# A minibinder against an RNA polymerase subunit H/Rpb5 domain

A binder at this site had to cover exposed leucine, phenylalanine and proline side chains while accommodating the aspartates, glutamate and arginines around them. Burying nonpolar surface is generally favorable, but taking a charged group out of water is costly unless it finds a partner. The target was an RNA polymerase subunit H/Rpb5 C-terminal domain-containing protein from a viral metagenome, and the binder was a 64-residue protein with three helices.

Target sequence: MNSETIDILYRSRITLLDHLETDGYDTTPYRKFSPKEIGEMVKAGPVQGAPPALMMELQRKEPVEGKHNKCLILYTLGKIKQKLVPFTTKIIENEEGGSTFDASTTELIIITLETIAPNFHATALACYNNHKAKVRFFQAAAIINNPLKHFLVPNHERVPANQEEELLKGLYAKKSQLPFIRFHEDPVARIIGLVPGEIVKITRPSLTAGECIGYRVCVP

Starting binder: MLEYFREIAKRYGFKSVKHLLEFALGLAIKLYEYYDKYNPGAEDMVEWNREKIEILRALLREVQ

Computed backbone of the complex, before any changes:
């Protein structure tokens, strides 16, 4: 593992933790680490009886209705592009023992060194359709750009499910008539964790109205 | 605006503000291309990212 890759892992981990803290997770247990420690964990490789290298399991500070209480973060340092389905199935169905994944309480983030290809989106969708498991893939190098979201992306807020009917009535619209945002493929949908069927509210500054508001529905 | 990017560069380990702005410009262009090509009906996002590209190019000229 070269020093450039260690730097990417280190920097992306800081960025990921900042993002998850903003999403309400307690990041305190994972904040004290160094580039040297990252390098030592990856250099050692898999250790019998220990968690996978760089693994994190975060607990939400306060429960939020409609959101998972835990976030499991796994790093893949090898090539998984050709074996995504077996890789995710082992985690979701707890095939390796020792760790317990519960799709109803835990969301899964998989960090890879590989570029995110279309089959990653398809695999994430299959996890949701077949197991109701919320699985998201991120390239480590791409996570570094999260701090730029305030500049590059207008505000996106998920509409709670219990507010959708009133919203659609006010818009004189069916959900199917809303503009789309693509599950996992759209980088904003992936960062905020939208699943198919959810509505997102997009708020942009407006010179004349103060704010310009739009809605999109997440689709496969 | 440069001060916002200087804070980000320091916290997240970018070599310089210029390096961060080049990185941000590349990302803005990818987002523009995505919404222009692969997400029909997203004209607002296309225009949003086009504007960000212009701002980032101006900032890069300023830090030369």
């Amino acid at each position: 593992m070269n020093s450039e890759t260690i730097d990417i892992l280190y920097r992306s981990r800081i960025t990921l933790l900042d993002h998850l803290e903003t999403d309400g997770y307690d990041t305190t247990p994972y904040r004290k680490f160094s580039p040297k420690e990252i390098g030592e964990m990856v250099k050692a490789g898999p250790v019998q009886g220990a968690p996978p290298a760089l693994m994190m399991e975060l607990q939400r500070k306060e429960p939020v209705e409609g959101k998972h209480n835990k976030c499991l973060i796994l790093y893949t340092l090898g090539k998984i592009k050709q074996k995504l389905v077996p890789f995710t199935t082992k985690i979701i169905e707890n095939e390796e023992g020792g760790s317990t994944f519960d799709a109803s309480t835990t969301e899964l983030i998989i960090i890879t060194l590989e570029t995110i290809a279309p089959n990653f989106h398809a695999t994430a969708l299959a996890c949701y359709n077949n197991h109701k498991a919320k699985v998201r893939f991120f390239q480590a190098a791409a996570i570094i750009n999260n701090p730029l979201k305030h500049f590059l992306v207008p505000n996106h807020e998920r509409v709670p499910a219990n507010q959708e009917e009133e919203l659609l009535k006010g818009l004189y619209a069916k959900k199917s008539q809303l503009p789309f945002i693509r599950f996992h493929e759209d980088p904003v949908a992936r960062i905020i964790g939208l699943v198919p069927g959810e509505i997102v509210k997009i708020t942009r500054p407006s010179l004349t109205a103060g704010e310009c508001i739009g809605y999109r529905v997440c689709v496969p | 605006m440069l001060e916002y990017f200087r804070e980000i560069a320091k916290r997240y380990g970018f070599k310089s503000v210029k390096h961060l702005l080049e990185f941000a410009l590349g990302l803005a262009i990818k987002l523009y291309e995505y919404y222009d090509k692969y997400n029909p009906g997203a004209e607002d996002m296309v225009e949003w990212n086009r504007e960000k590209i212009e701002i980032l190019r101006a900032l890069l000229r300023e830090v030369q």

All structures and outcomes here were computed, and no affinity was measured. Each step was made on, and compared with, the best design so far, called the reference. Residues numbered above 64 belong to the target, and lower numbers belong to the binder unless marked otherwise.

## 1. Y4->F

Y4, in helix 1, lightly brushed P147, H150 and F151. Predicted affinity was essentially unchanged by phenylalanine. F4 still grazed P147 and F151, suggesting that the hydroxyl contributed little. The starting design remained the reference.

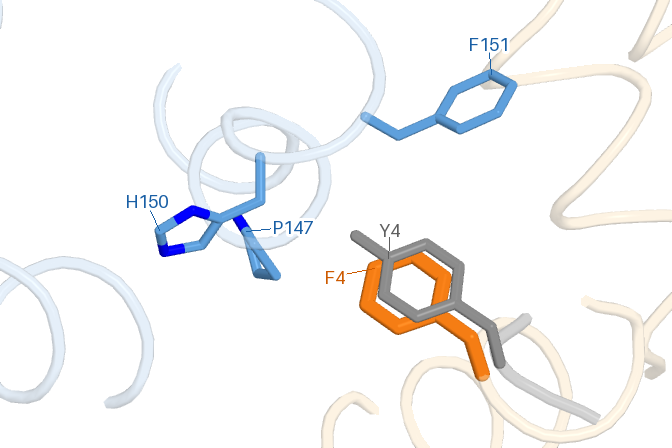
Y4->F beside target P147, H150 and F151, with the old side chain gray, the new one orange and target residues blue. Only one of the repeated predictions is pictured each time, with dashes for its possible hydrogen bonds; only those that persist from model to model count as bonds in the text.

## 2. N49->L

N49, in helix 3, made only glancing contact with L152. The leucine variant was a better predicted binder and became the reference. L49 touched L152 just as lightly, so the contacts did not explain the gain. Leucine may have helped by favoring the helix and suiting its nonpolar neighbor.

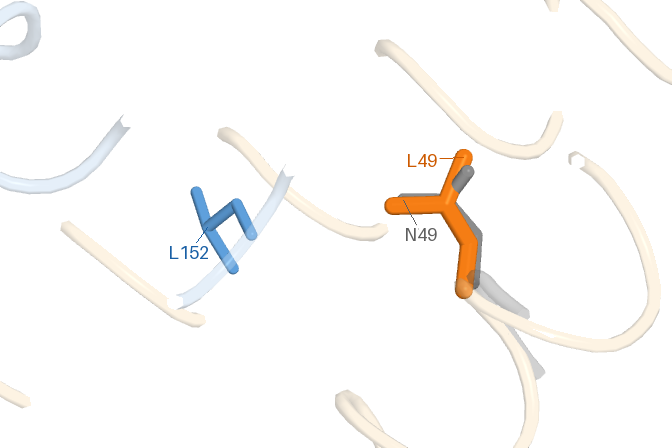
N49->L beside target L152.

## 3. F23->I

The ring of F23, in helix 2, rested against N145 and L148. With isoleucine, predicted binding was much stronger, and the substitution was kept. I23 only skimmed those residues, while Y34 gained a hydrogen bond to E185. Removing the bulky ring may have let helix 2 settle better against the target.

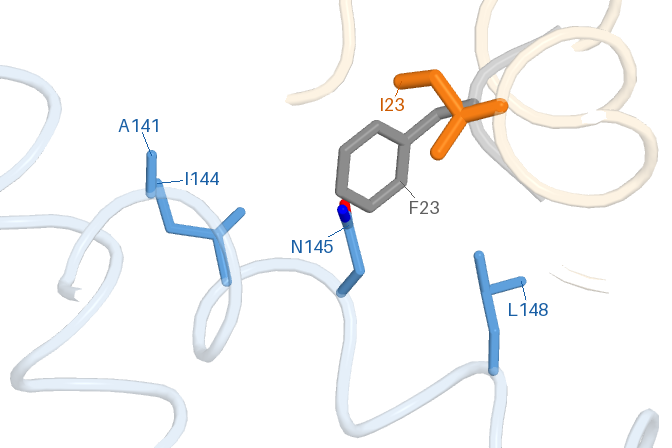
F23->I with target A141, I144, N145 and L148.

## 4. Y12->F + L27->A + A28->G + Y34->S

Y12, in helix 1, lay against target I14, T15, D18 and P147, with a hydrogen bond to target D18 and a backbone hydrogen bond to target R11. In helix 2, L27 contacted N145 and L152, A28 grazed L152, and Y34 lay on E185 and D186, hydrogen bonding to the former.

Predicted affinity decreased sharply, and the reference stood. F12 kept only target I14 and P147, A27 and G28 scarcely reached L152, and S34 merely brushed P187. Y4 also lost its packing with F151, and K52 its hydrogen bond to that residue's backbone. Lost bonds, lost bulk and a flexible glycine could all have contributed.

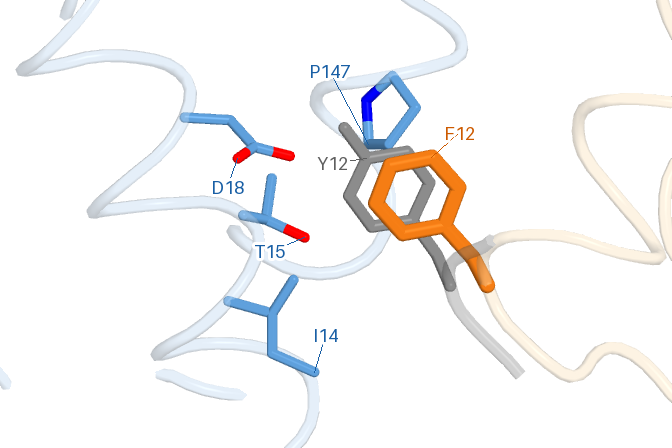
Y12->F with target I14, T15, D18 and P147.

## 5. L20->I

L20, in helix 2, sat against L148. Its isomer left predicted binding about the same and was not adopted. I20 also sat against L148, so either branching pattern appeared to fit.

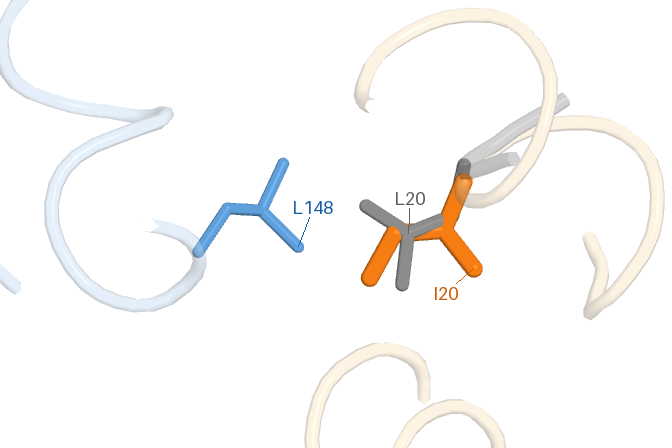
L20->I beside target L148.

## 6. Y4->F

In the current reference, Y4 leaned on F151. Removing its hydroxyl again made no appreciable difference to predicted affinity, and tyrosine stayed. F4 contacted both H150 and F151, consistent with the ring supplying whatever this position contributed.

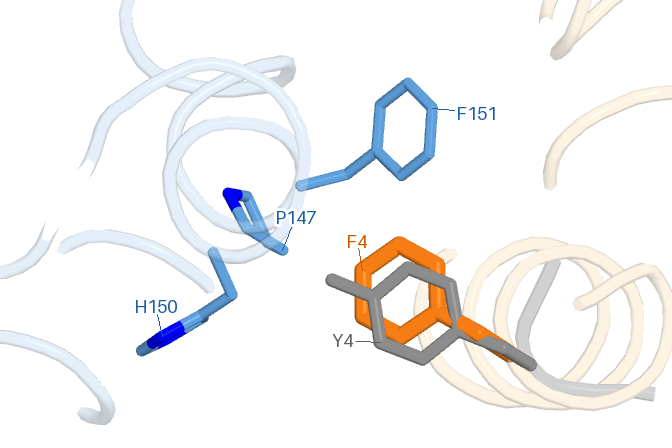
Y4->F with target P147, H150 and F151.

## 7. Y35->R

Y35, in helix 2, lay against D186 and hydrogen bonded to it. Arginine gave a far poorer predicted binder and was dropped. Despite its complementary charge, R35 found no stable partner. Y34 lost E185 and Y4 lost its packing with F151, although D44 gained packing and a salt bridge with R204. The rigid tyrosine probably positioned its donor in a way that flexible arginine could not.

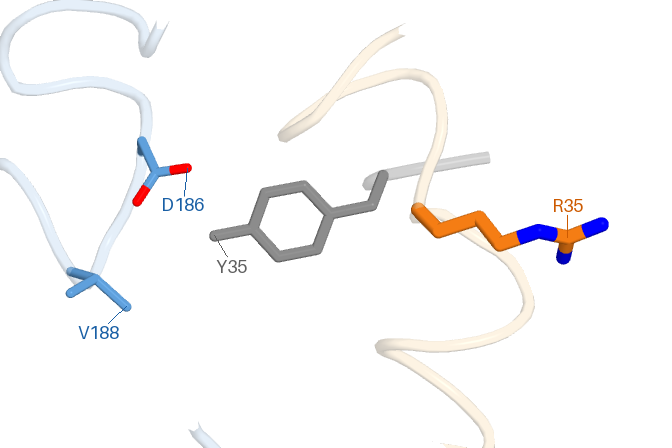
Y35->R with target D186 and V188.

## 8. Y38->K

Y38, in helix 2, had no lasting contact with the target. Predicted binding held level with lysine, leaving the reference unchanged. K38 grazed E185 without forming a salt bridge, probably too loose an encounter to matter.

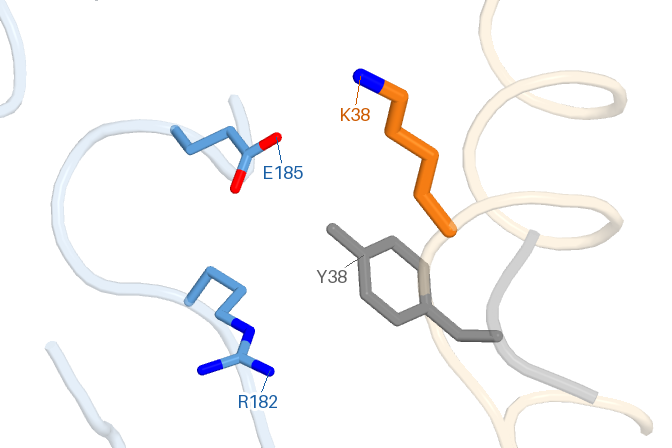
Y38->K with target R182 and E185.

## 9. I23->L + L27->Y + D44->Q + L49->Y

I23 skimmed N145 and L148, and L27 contacted N145 and L152. In helix 3, D44 formed a salt bridge with R216 and L49 grazed L152.

Predicted binding was much weaker, and the set was discarded. L23 only brushed N145, Y27 kept L152 alone, and Q44 lay against R204 with no salt bridge. Y49 gained packing and a hydrogen bond to the backbone of L152, but Y34 lost its bond to E185 and M45 its packing with H156. The missing charge or a bulky ring at position 27 may have outweighed the new bond.

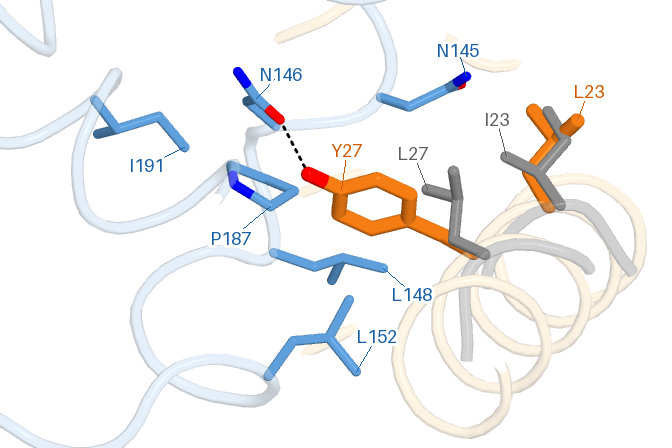
L27->Y + I23->L with target N145, N146, L148, L152, P187 and I191.

## 10. K18->E + L27->I + E33->D + Y38->K

Of these helix 2 residues, only L27 touched the target steadily, at N145 and L152. Predicted affinity increased, and all four substitutions entered the reference.

I27 kept the same partners, the other three made no lasting contact, and D44 gained packing against R204. The contacts offered no clear explanation. Y38->K had been neutral alone, and the benefit could not be assigned to any one substitution.

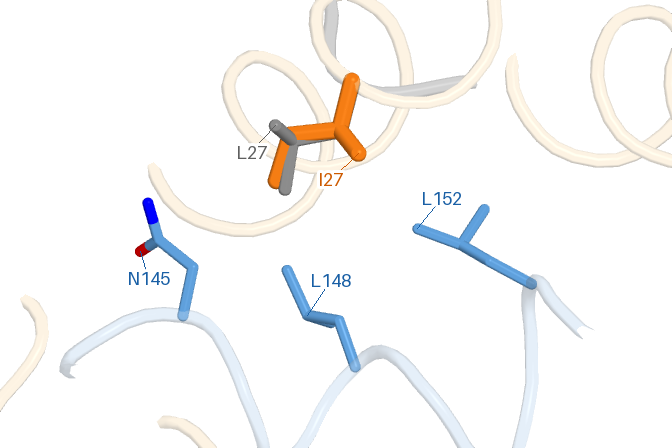
L27->I with target N145, L148 and L152.

## 11. R11->E + Y12->K + L20->Q + I23->A

Binder R11 formed a salt bridge with target D18. Y12 hydrogen bonded to target R11 and D18 and covered target I14, T15 and P147. L20 sat against L148, and I23 skimmed N145 and L148.

The result was a much poorer predicted binder, which was not kept. E11 and Q20 had no stable partners, and A23 only brushed N145. K12 took over the salt bridge to target D18 but lay near the like charge of K149. F5 and A24 lost their packing with L148, and F14 with I144. An ion pair apparently could not replace so much nonpolar contact.

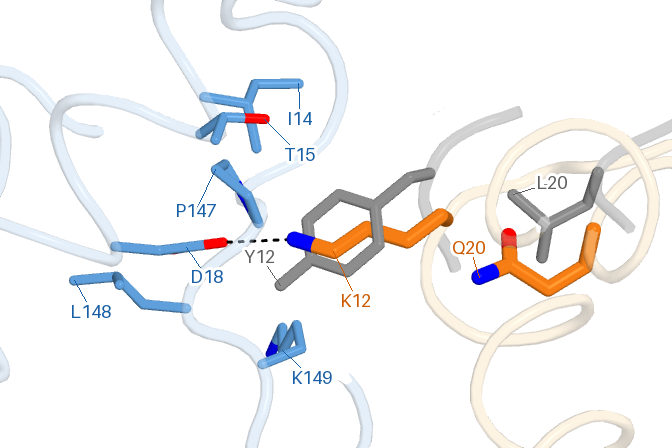
Y12->K + L20->Q with target I14, T15, D18, P147, L148 and K149.

## 12. E18->K + I23->K + I27->E + N39->S

Binder E18 had no steady partner, I23 skimmed N145 and L148, and I27 contacted N145 and L152. Loop residue N39 grazed F180, I181, D186 and R216.

Predicted affinity decreased, so the reference stood. K18 remained free, K23 kept the same light contacts, and S39 grazed only F180 and R216. E27 hydrogen bonded to N145 but gave up L152, which L31 now contacted. Y12 gained packing with target D18, Y34 lost its bond to E185, and binder R11 came near target R31. Placing charges beside the target's leucines may have cost more than the new bond returned.

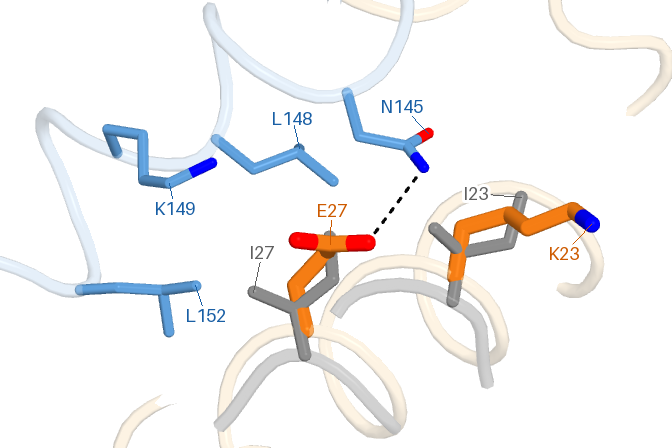
I27->E + I23->K with target N145, L148, K149 and L152.

## 13. L20->F

L20 shared L148 with F5 and A24. Predicted binding was far weaker with phenylalanine, and leucine stayed. F20 still contacted L148, I23 closed onto it and A28 onto L152, but F5 lost its packing with L148. Since isoleucine had been tolerated, the likely problem was a larger ring crowding F5 away.

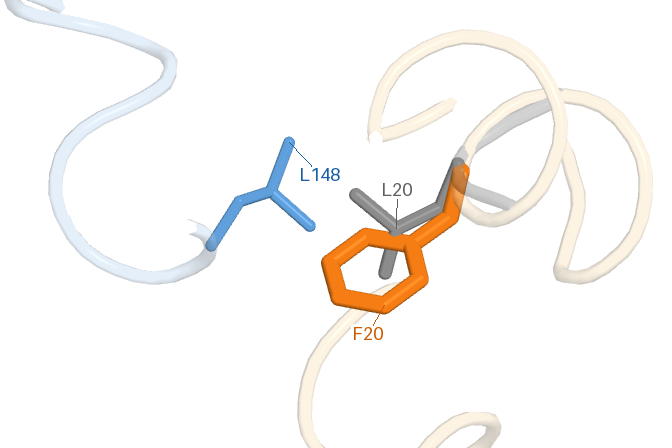
L20->F beside target L148.

## 14. F5->Y + F14->Y + A28->E + K52->R

F5, in helix 1, spanned L148 and F151, and loop residue F14 covered I144. A28 grazed L152, while K52, in helix 3, lay along F151.

There was a large decrease in predicted affinity, and the variant was set aside. It could not be placed reliably on the target, so no new contacts could be read. Added polar groups near nonpolar target residues were one possible cause.

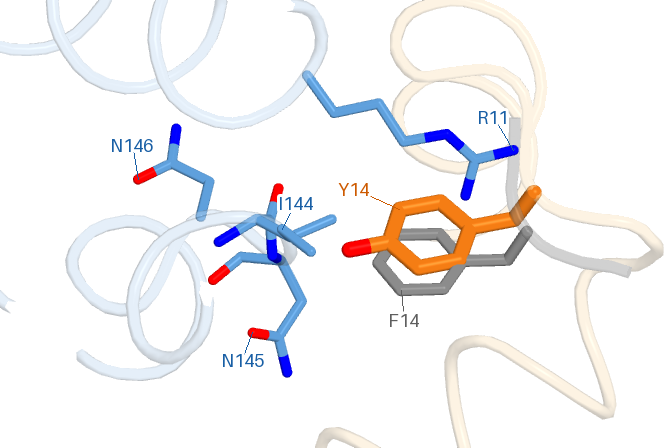
F14->Y with target R11, I144, N145 and N146.

## 15. R11->N + Y12->K + F14->S + L49->Q

Binder R11 paired with target D18, and Y12 engaged target R11, I14, T15, D18 and P147. F14 covered I144, and L49 grazed L152.

This variant was a far poorer predicted binder and was dropped. The binder moved to a different pose, in which none of the new residues held a steady contact. Losing two neighboring rings and a salt bridge probably released this end of the interface.

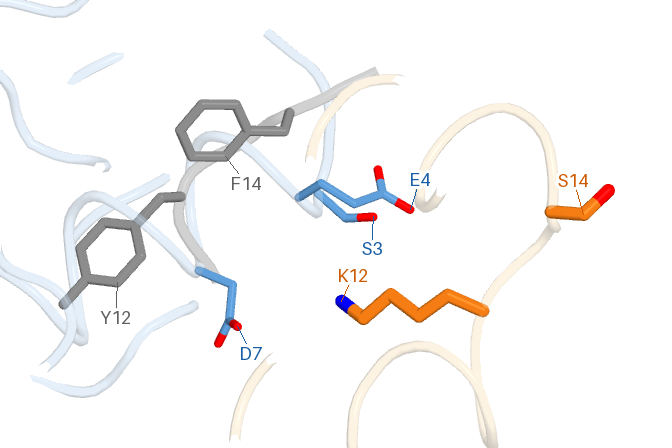
Y12->K + F14->S with target S3, E4 and D7, the old binder being laid onto the new pose.

## 16. L20->F + L31->M + Y34->F + L56->I

L20 sat against L148, L31 in helix 2 against P187, and L56 in helix 3 against F151. Y34 lay on E185 and D186, hydrogen bonding to E185.

Predicted affinity decreased greatly, and nothing was carried forward. F20 and I56 kept their partners, while M31 only brushed L152, V153 and V188. F34 contacted E185, D186 and P187 without the hydrogen bond. As in step 13, A28 gained packing with L152 and F5 lost L148. L20->F could thus have explained the result by itself, leaving the other effects uncertain.

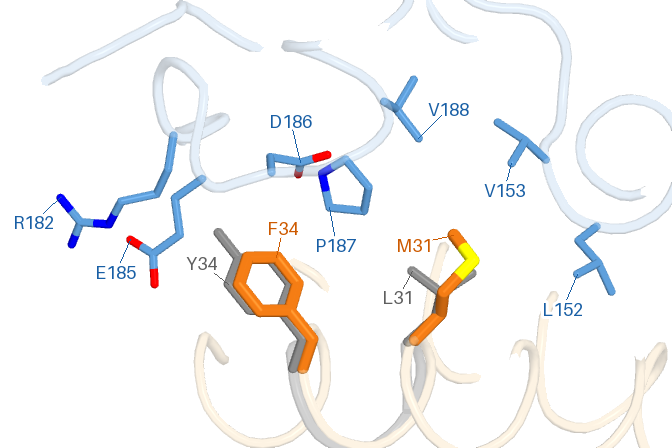
Y34->F + L31->M with target L152, V153, R182, E185, D186, P187 and V188.

## 17. Y4->F + R11->K + I27->N + A42->G

Y4 leaned on F151, binder R11 paired with target D18, I27 contacted N145 and L152, and loop residue A42 grazed R216.

Much weaker predicted binding left the reference in place. K11 preserved the salt bridge, but F4 only brushed L148, N27 hardly reached N145 and L152, and G42 had no steady contact. Y34 lost its bond to E185, and M45 its packing with H156. Because Y4->F had been neutral alone, the polar residue at position 27 or a looser loop seemed likelier causes, though neither was isolated.

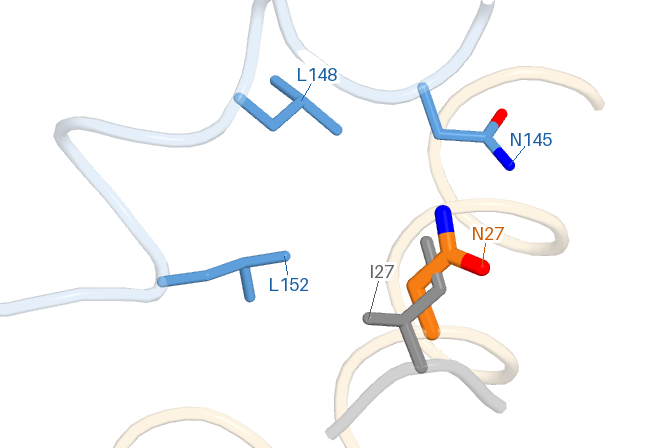
I27->N with target N145, L148 and L152.

## 18. Y34->K

Y34 rested on the acidic pair E185 and D186 and hydrogen bonded to E185. With lysine, predicted affinity decreased steeply, and tyrosine was retained. K34 made no stable contact, Y35 lost D186, and D44 lost its salt bridge to R216. At the other end, Y12 gained packing with target D18 and binder R11 approached target R31. The tyrosine probably helped seat its neighbors, which opposite charge alone did not achieve.

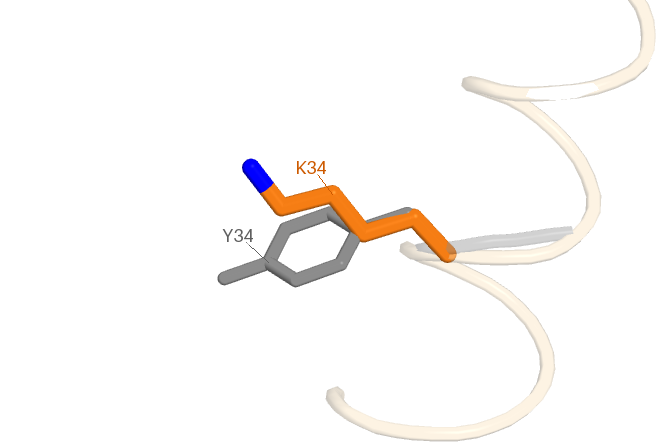
Y34->K with the old binder laid onto the new pose and no target residue close enough to be drawn.

## The final design

The best design came from step 10 and carried K18->E + F23->I + L27->I + E33->D + Y38->K + N49->L. It was a far better predicted binder than the start, with a confidently modelled interface.

Final binder: MLEYFREIAKRYGFKSVEHLLEIALGIAIKLYDYYDKKNPGAEDMVEWLREKIEILRALLREVQ

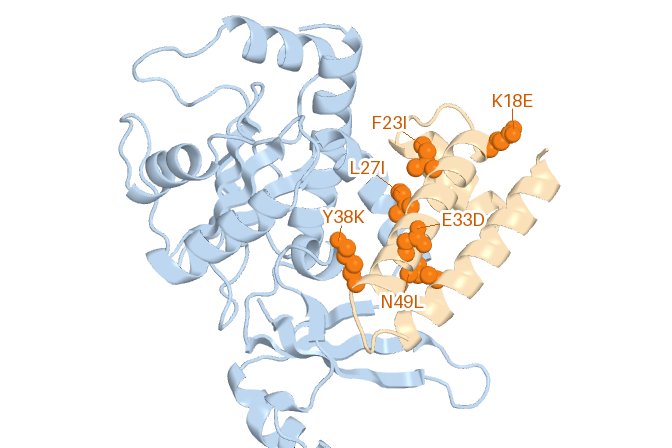
The whole final complex, with the target pale blue, the binder pale orange and side chains that differ from the start as orange spheres.

## What the predictions favored

At the center, the predictions favored nonpolar side chains of the appropriate size. F5, L20 and A24 covered L148, while M1, Y4, F5, K52, I55 and L56 surrounded F151. Helix 2 did best with leucine or isoleucine at position 20 and isoleucine at 23, and the best design also had isoleucine at 27. Leucine was preferred to asparagine at 49.

Beside the acidic residues, the favored designs kept tyrosines, which offer both a ring and a hydrogen bond: Y12 at target D18, Y34 at E185 and Y35 at D186. Binder R11 paired with target D18, D44 paired with R204 and R216, and F14 covered I144. M45 and W48 gripped the region around P154, although neither was varied.

The clearest things to avoid were phenylalanine at 20 or 23, lysine at 34 and arginine at 35. Combined substitutions also argued, less directly, against polar residues facing L148 and L152 and against removing the rings at 12 and 14.